Designing a minibinder against bacterial 3-hydroxyacyl-[acyl-carrier-protein] dehydratase

The target is a bacterial 3-hydroxyacyl-[acyl-carrier-protein] dehydratase, or one domain of it: MAGTRNIEILLPHRSPFLFVDEIISCDDEGSVSKRKFTEKDFFFRGHFPKYPVVPGMILVEAMAQAGGAALSFQRKFEEGSLYFLGTVDKVKFRKQVRPGDIVRMEIKNLRVSKNMIKQSGKAYVGGTLCAEAEWMCLVGITV

The starting design is a 64-residue minibinder: EVYDGDDFLWEDDSDMTIKNLKFIFLPDGRVLIIFILEKNGKTQLVIEEIDKNGKLIVYVYDLN

Backbone model:
């Protein structure tokens, strides 16, 4: 299935806390998305003594956003649905991501139900595995 | 303990579990990343602070 660059209709997240540029492709098994991290990202501003890097938890958030956006794009949930990230398991950070890197996020749908999703993801730069995790989100729960 | 940056998360093969991950954007431009870290039988509260200049300082508190 062809993807989209129109991420802001899929997620409630906005700059500076939107970490998906494009869904490249998706199907019932998962999705592929990308995000280019640049010096404009807030965690690089003014704090680049010698070796600026993306914090690991931002990579986790980016993969979770990509997973949720793809499900909304496929109409599994309404556009603008709230995805509340719960437990994140099997987290490994293997290679730091720097300004200029394009991160490819490959997401697998492990379980999709009305109120809960479970996904896993791997983040790559130039074919090198940088981060991986497995997570659960609660969907559409209001206070 | 206090760390400069989050390099301690980029260590070896140990699997980590992250619970209760929260991102808090403060009015003065700081961002807090708060979570419970479970690794090797240890449970820790982690508070990451990204100041308005982008500097990342990490506070770690043992819970067990």
């Amino acid at each position: 299935m062809a993807g989209t660059r129109n991420i802001e209709i899929l997620l409630p997240h906005r700059s500076p806390f939107l970490f998906v540029d494009e869904i490249i492709s998706c199907d019932d098994e998962g999705s592929v998305s990308k995000r280019k991290f640049t010096e404009k990202d807030f965690f690089f501003r003014g704090h680049f003594p010698k070796y600026p890097v993306v914090p690991g938890m931002i990579l986790v958030e980016a993969m979770a956003q990509a997973g949720g956006a793809a499900l909304s794009f496929q109409r599994k949930f309404e556009e603008g649905s709230l995805y509340f990230l719960g437990t994140v398991d099997k987290v490994k950070f293997r290679k730091q991501v720097r300004p200029g890197d394009i991160v490819r996020m490959e997401i697998k749908n492990l379980r999709v139900s009305k109120n809960m999703i479970k996904q896993s993801g791997k983040a790559y730069v130039g074919g090198t595995l940088c981060a991986e995790a497995e997570w659960m989100c609660l969907v559409g729960i209001t206070v | 303990e206090v760390y400069d940056g989050d390099d301690f998360l980029w260590e070896d093969d140990s699997d980590m579990t992250i619970k209760n991950l929260k991102f808090i954007f403060l009015p003065d431009g700081r961002v807090l990343i708060i979570f419970i870290l479970e690794k090797n039988g240890k449970t820790q509260l982690v508070i990451e602070e990204i100041d308005k200049n982008g500097k990342l300082i990490v506070y770690v508190y043992d819970l067990n």

Nothing here is measured; every structure and every outcome is a computed prediction.

The first variant is W10F/K55N. The binder's helical Trp10 lies against target Gly56, Leu59 and Phe93 through Gln96, and its Lys55 touches target His47. The pair is predicted to destabilize the complex, so the starting design remains the incumbent, the best so far and the basis for the next variant. No reliable binding geometry emerges. A smaller ring may cover less surface, but either mutation could be responsible.

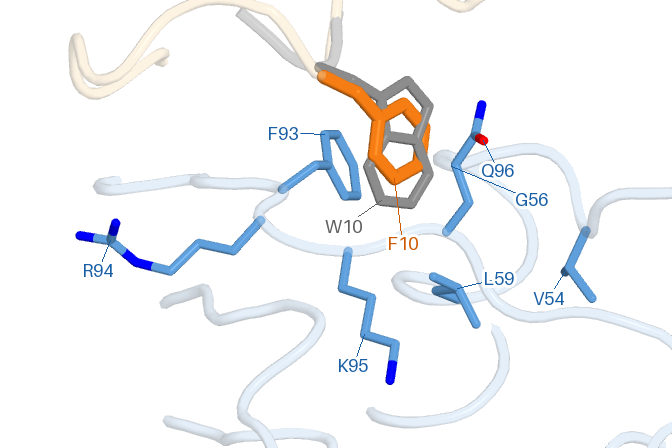
W10F near target Gly56, Leu59 and Phe93, with the old side chain gray, the new one orange and target residues blue. Throughout, dashed lines are the polar contacts of just the one model drawn; the text counts only contacts that most of the models share.

In D13A/T17I, loop residue Asp13 starts with a backbone hydrogen bond to target Lys92, and strand residue Thr17 with a hydrogen bond to target Asp89. The predicted effect is strongly negative, and the binder's placement is uncertain. Losing the threonine hydroxyl is one plausible cause.

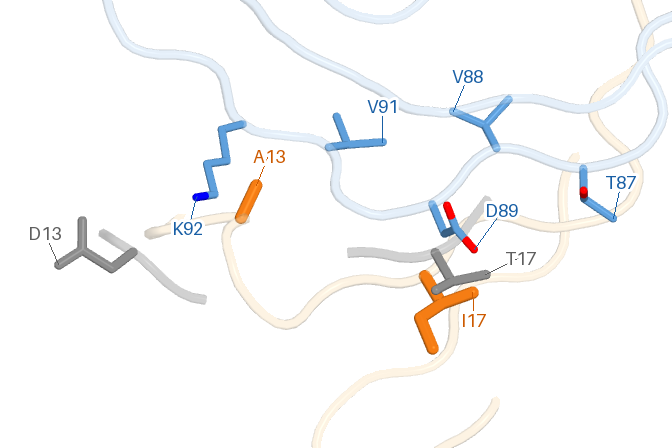
D13A and T17I beside target Asp89 and Lys92.

W10E/D13W replaces both the indole beside target Phe93 and the aspartate near target Lys92. This is predicted to destabilize the complex greatly, leaving no dependable model of the contacts. Glutamate probably suits the partly hydrophobic patch poorly, and the loop may not accommodate tryptophan.

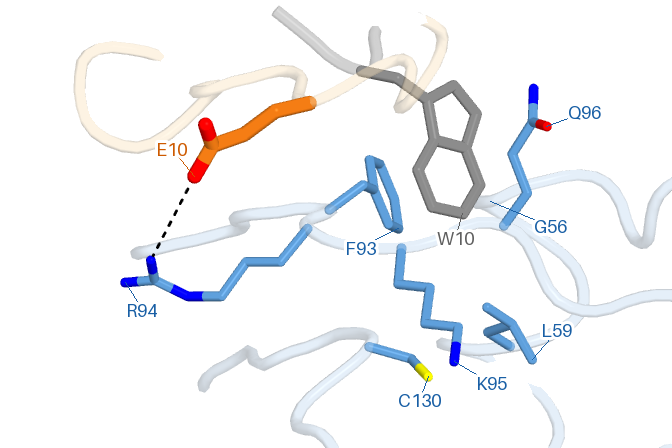
W10E among target Leu59, Phe93 and Lys95.

M16I alters a strand residue that pairs with the backbone of target Lys90 and Val91 and rests against Val91 and Phe93. The predicted effect is negative. The new contacts are unresolved, but a beta-branched side chain may fit less easily than flexible methionine.

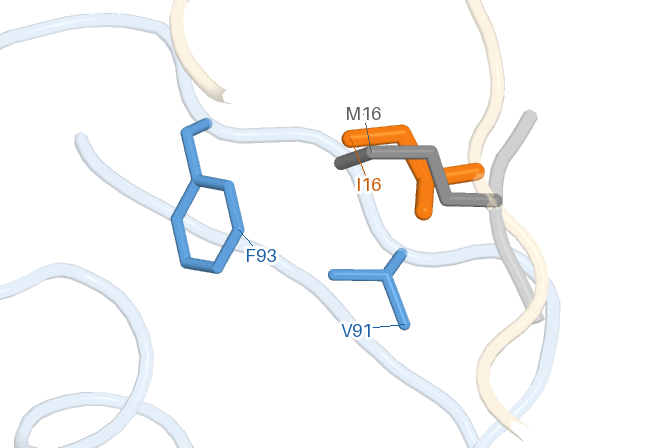
M16I next to target Val91 and Phe93.

F23M changes a strand residue whose ring meets target Phe17, Met57, Ile58 and Glu61. Strong destabilization is predicted, with no trustworthy bound arrangement. Since methionine is also hydrophobic, the ring's flat shape probably matters.

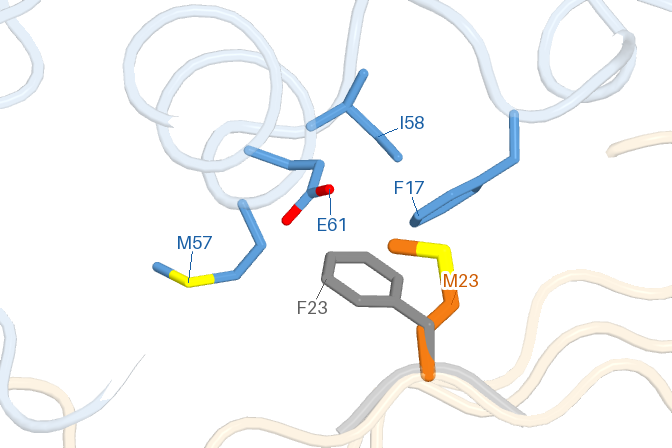
F23M, overlaid on the earlier design's pose, with target Phe17, Met57, Ile58 and Glu61.

W10F/M16A shrinks two binder side chains that both touch target Phe93. The variant is predicted to destabilize the complex and cannot be placed with confidence. Thinner packing around that target ring is a likely reason, though each mutation's share is unknown.

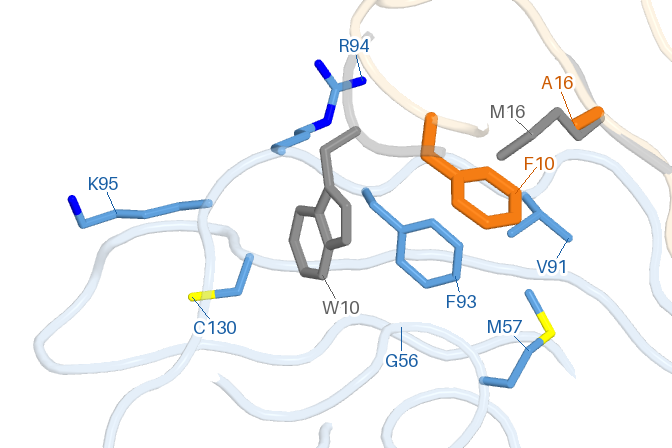
W10F and M16A, superimposed on the earlier design's pose, near target Val91 and Phe93.

F23V puts valine in place of the ring facing target Phe17 and Ile58. The predicted effect is strongly negative, and no clear binding mode appears. Together with F23M, this suggests that the site needs a broad aromatic surface.

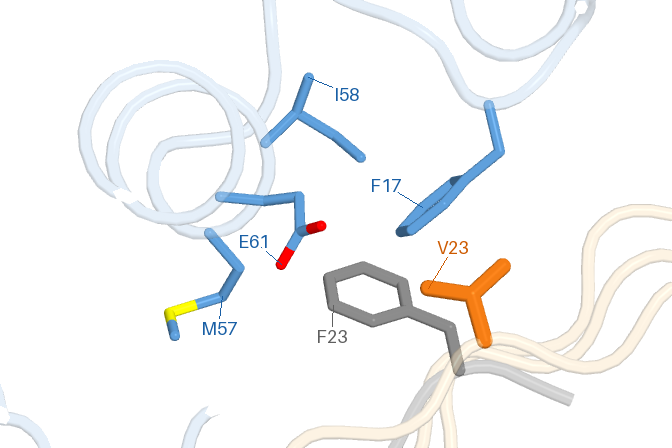
F23V facing target Phe17, Met57 and Ile58.

L56F changes a leucine in the binder's sixth strand that contacts target Pro55. It is predicted to stabilize the complex greatly and becomes the incumbent, so later variants are built on it. Binder Phe56 touches the same proline. Aromatic faces stack well against proline rings, which may explain the gain without any new partner.

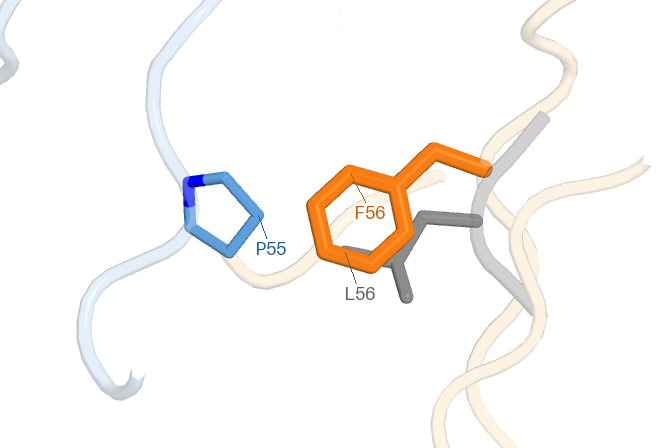
L56F beside target Pro55.

In D4Y/L21K, the binder's Asp4 only grazes target Lys50, while its loop residue Leu21 leans on target Met57. A large negative effect is predicted, and the docking is uncertain. A charge at a hydrophobic contact is the likelier problem, although the tyrosine may contribute.

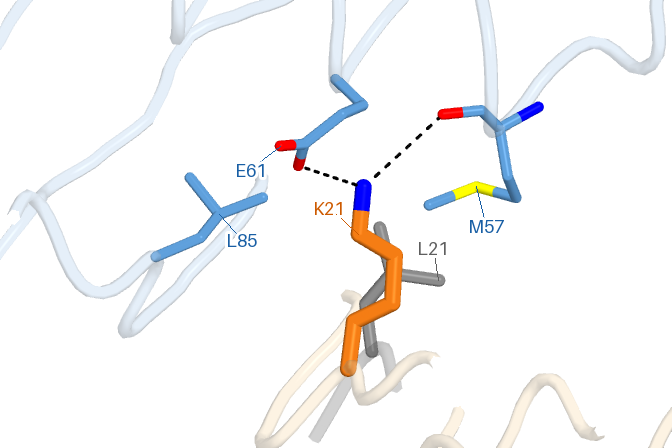
L21K near target Met57, Glu61 and Leu85.

D4A/I50V trims the same peripheral aspartate and a strand isoleucine that touches target Phe43. The pair is predicted to destabilize the complex severely. Binder Val50 still reaches Phe43, Ala4 brushes target His47, and Asp13 gains a salt bridge to target Arg94. These contacts do not explain the loss.

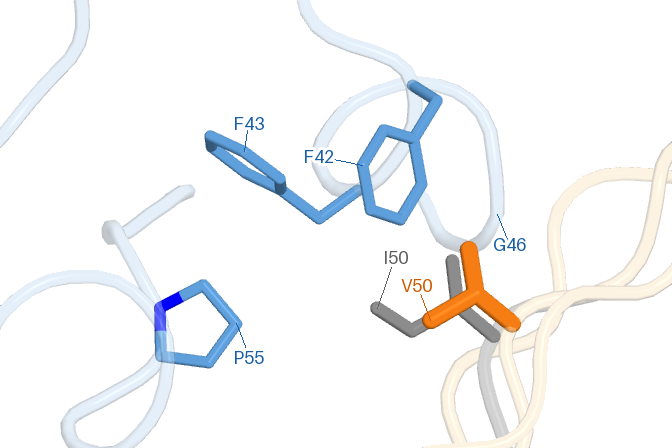
I50V with target Phe42, Phe43 and Pro55.

F35W enlarges a ring in the binder's fourth strand that sits against target Met57. The predicted effect is strongly negative. No convincing complex is modelled; perhaps the indole is too bulky for a spot where several binder side chains converge.

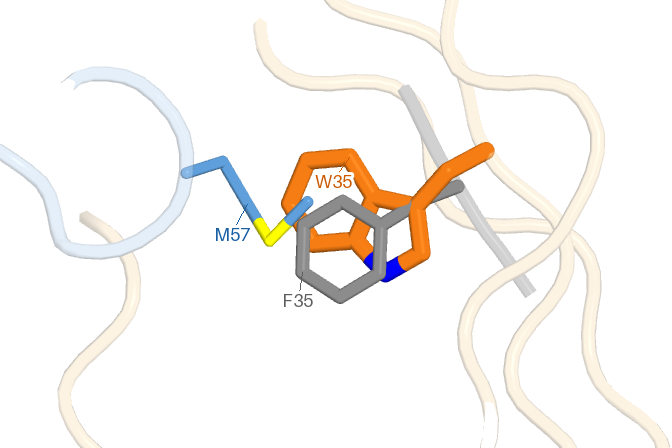
F35W next to target Met57.

I33A shortens a residue on the same strand that contacts target Met57 and Ile58. It is predicted to destabilize the complex sharply. The resulting geometry is unclear, but alanine would probably leave a gap in the hydrophobic packing.

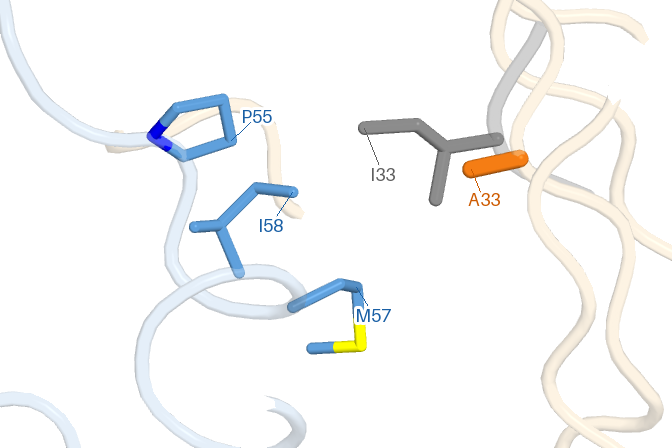
I33A near target Pro55, Met57 and Ile58.

Next comes I18V/E48Q. Binder Ile18 touches target Met57 and Val88 and pairs with the latter's backbone, while binder Glu48 skims target Pro55 and Met57. The predicted effect is large and negative. Val18 keeps the same partners, and Gln48 makes no consistent target contact. Looser packing or the lost charge could matter, but the contacts give no clear answer.

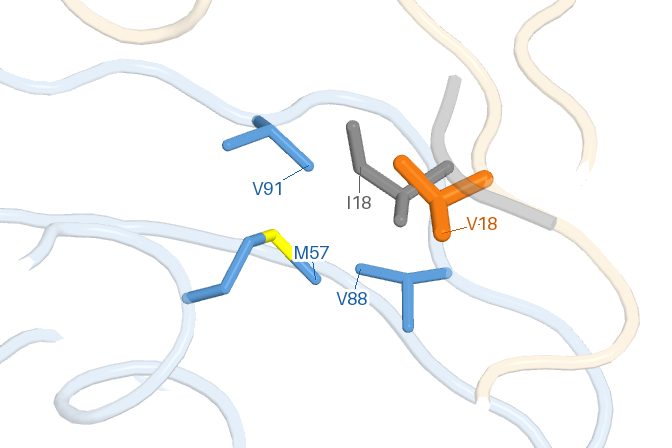
I18V beside target Met57 and Val88.

In D7N/D15E, helical Asp7 starts hydrogen-bonded to target Gln96, and loop residue Asp15 touches target Lys90 and forms a salt bridge with target Lys92. The pair is predicted to stabilize the complex, and both mutations join L56F in the incumbent. Asn7 keeps the hydrogen bond, while Glu15 lies against both lysines without the salt bridge. The longer side chain may pack better, but neither mutation can be credited alone.

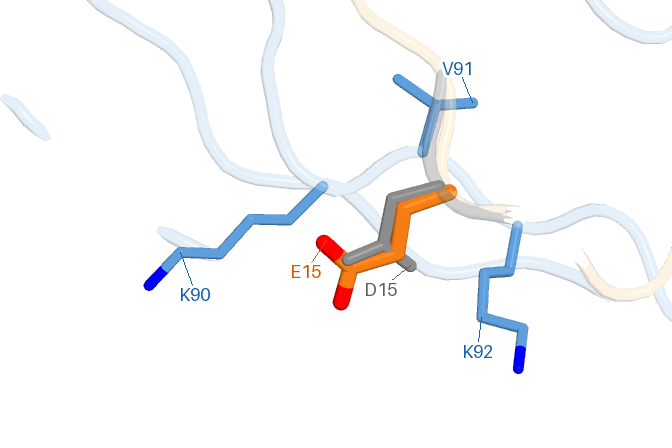
D15E alongside target Lys90 and Lys92.

W10Y replaces the indole spanning target Gly56, Leu59 and Phe93 through Gln96. The predicted effect is roughly neutral, and the incumbent stays. Tyr10 keeps the stretch from Phe93 to Gln96 but loses Gly56 and Leu59. Elsewhere, binder Asp13 gains a salt bridge to target Lys92, Ile33 reaches target Pro55, and Asn7 loses its hydrogen bond. These gains and losses may cancel.

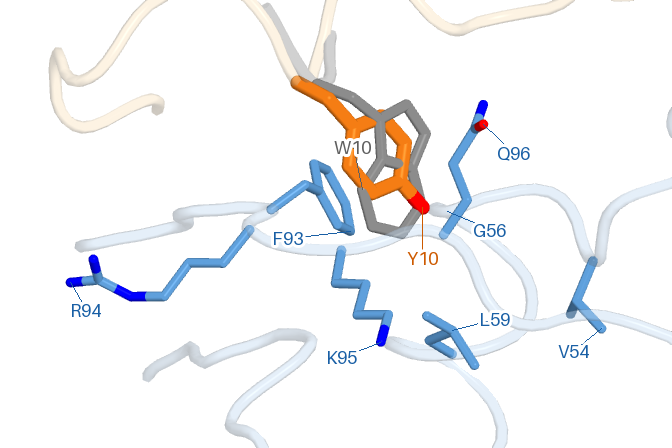
W10Y with target Gly56, Leu59, Phe93 and Gln96.

W10F/F56P changes that tryptophan together with the ring on target Pro55. Destabilization is predicted. Binder Phe10 keeps target Gly56, Phe93, Lys95 and Gln96 but loses Leu59 and Arg94. Binder Pro56 has no lasting target contact, although Ile33 picks up target Pro55. Since tyrosine is tolerated at position 10, the larger cost may come from position 56, where proline removes the aromatic ring and suits a strand poorly.

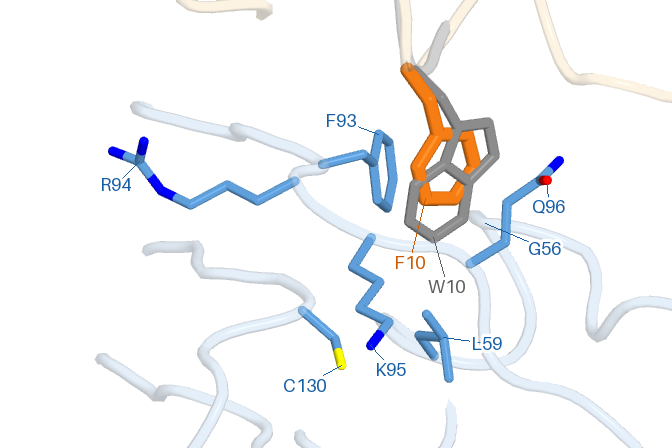
W10F among target Gly56, Phe93, Lys95 and Gln96.

F35M/F56V replaces the binder's rings on target Met57 and Pro55, respectively. The predicted effect is strongly negative, with no reliable placement. Losing aromatic surface at either site could account for it.

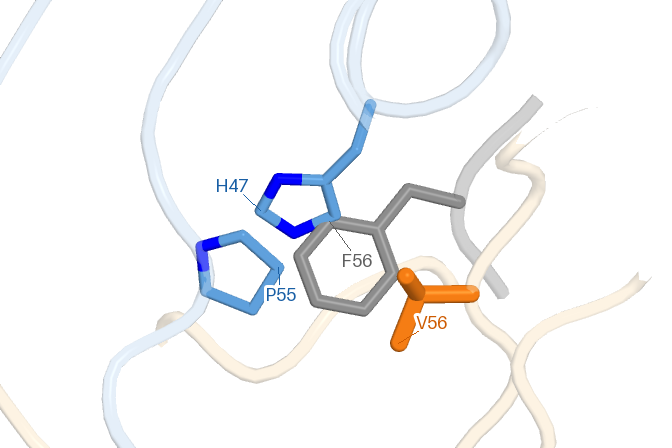
F56V near target His47 and Pro55.

F25N/F35N changes two strand residues: Phe25, which covers target Pro16, Phe17 and Phe42, and Phe35, which meets target Met57. The variant is predicted to destabilize the complex greatly, and its contacts cannot be trusted. Small polar amides are probably poor partners for these nonpolar surfaces.

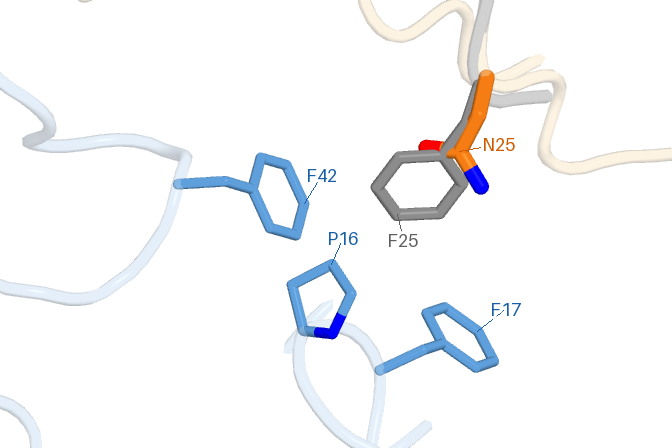
F25N, overlaid on the earlier design's pose, with target Pro16, Phe17 and Phe42.

The best design overall is D7N/D15E/L56F, with a confidently modelled interface and a strongly positive predicted effect relative to the start: EVYDGDNFLWEDDSEMTIKNLKFIFLPDGRVLIIFILEKNGKTQLVIEEIDKNGKFIVYVYDLN

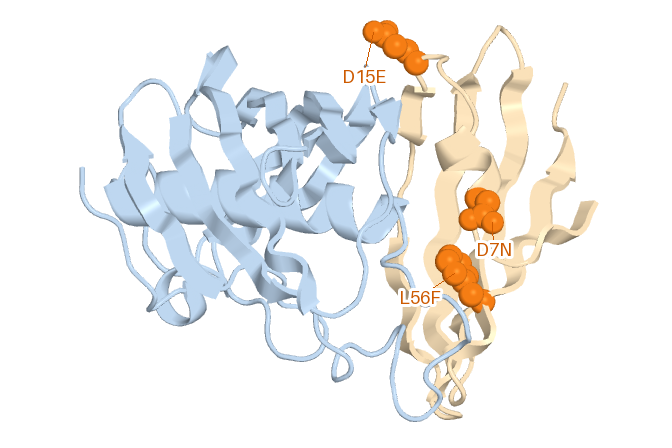
The whole final complex, with the target pale blue, the binder pale orange and side chains that differ from the start as orange spheres.

The predictions favor a binder with a closely fitted hydrophobic face. Binder Ile18, Leu21, Phe23, Ile33 and Phe35 surround target Met57, while Phe25, Val31 and Ile50 extend the face to target Phe42 and Phe43. Single mutations give the clearest guidance, favoring phenylalanine at binder positions 23 and 35, isoleucine at 33, methionine at 16, and phenylalanine over leucine at 56, against target Pro55. Position 10 appears to need a large aromatic side chain beside target Phe93, with tryptophan and tyrosine about equal.

Among polar contacts, the favored design keeps backbone pairing through binder positions 16 and 18 and the hydrogen bond from Thr17 to target Asp89. Asn7 and Glu15 are favored as a pair. The predictions argue against shrinking the hydrophobic side chains or enlarging position 35 to tryptophan and, less directly, against placing charged or small polar residues on the nonpolar patches.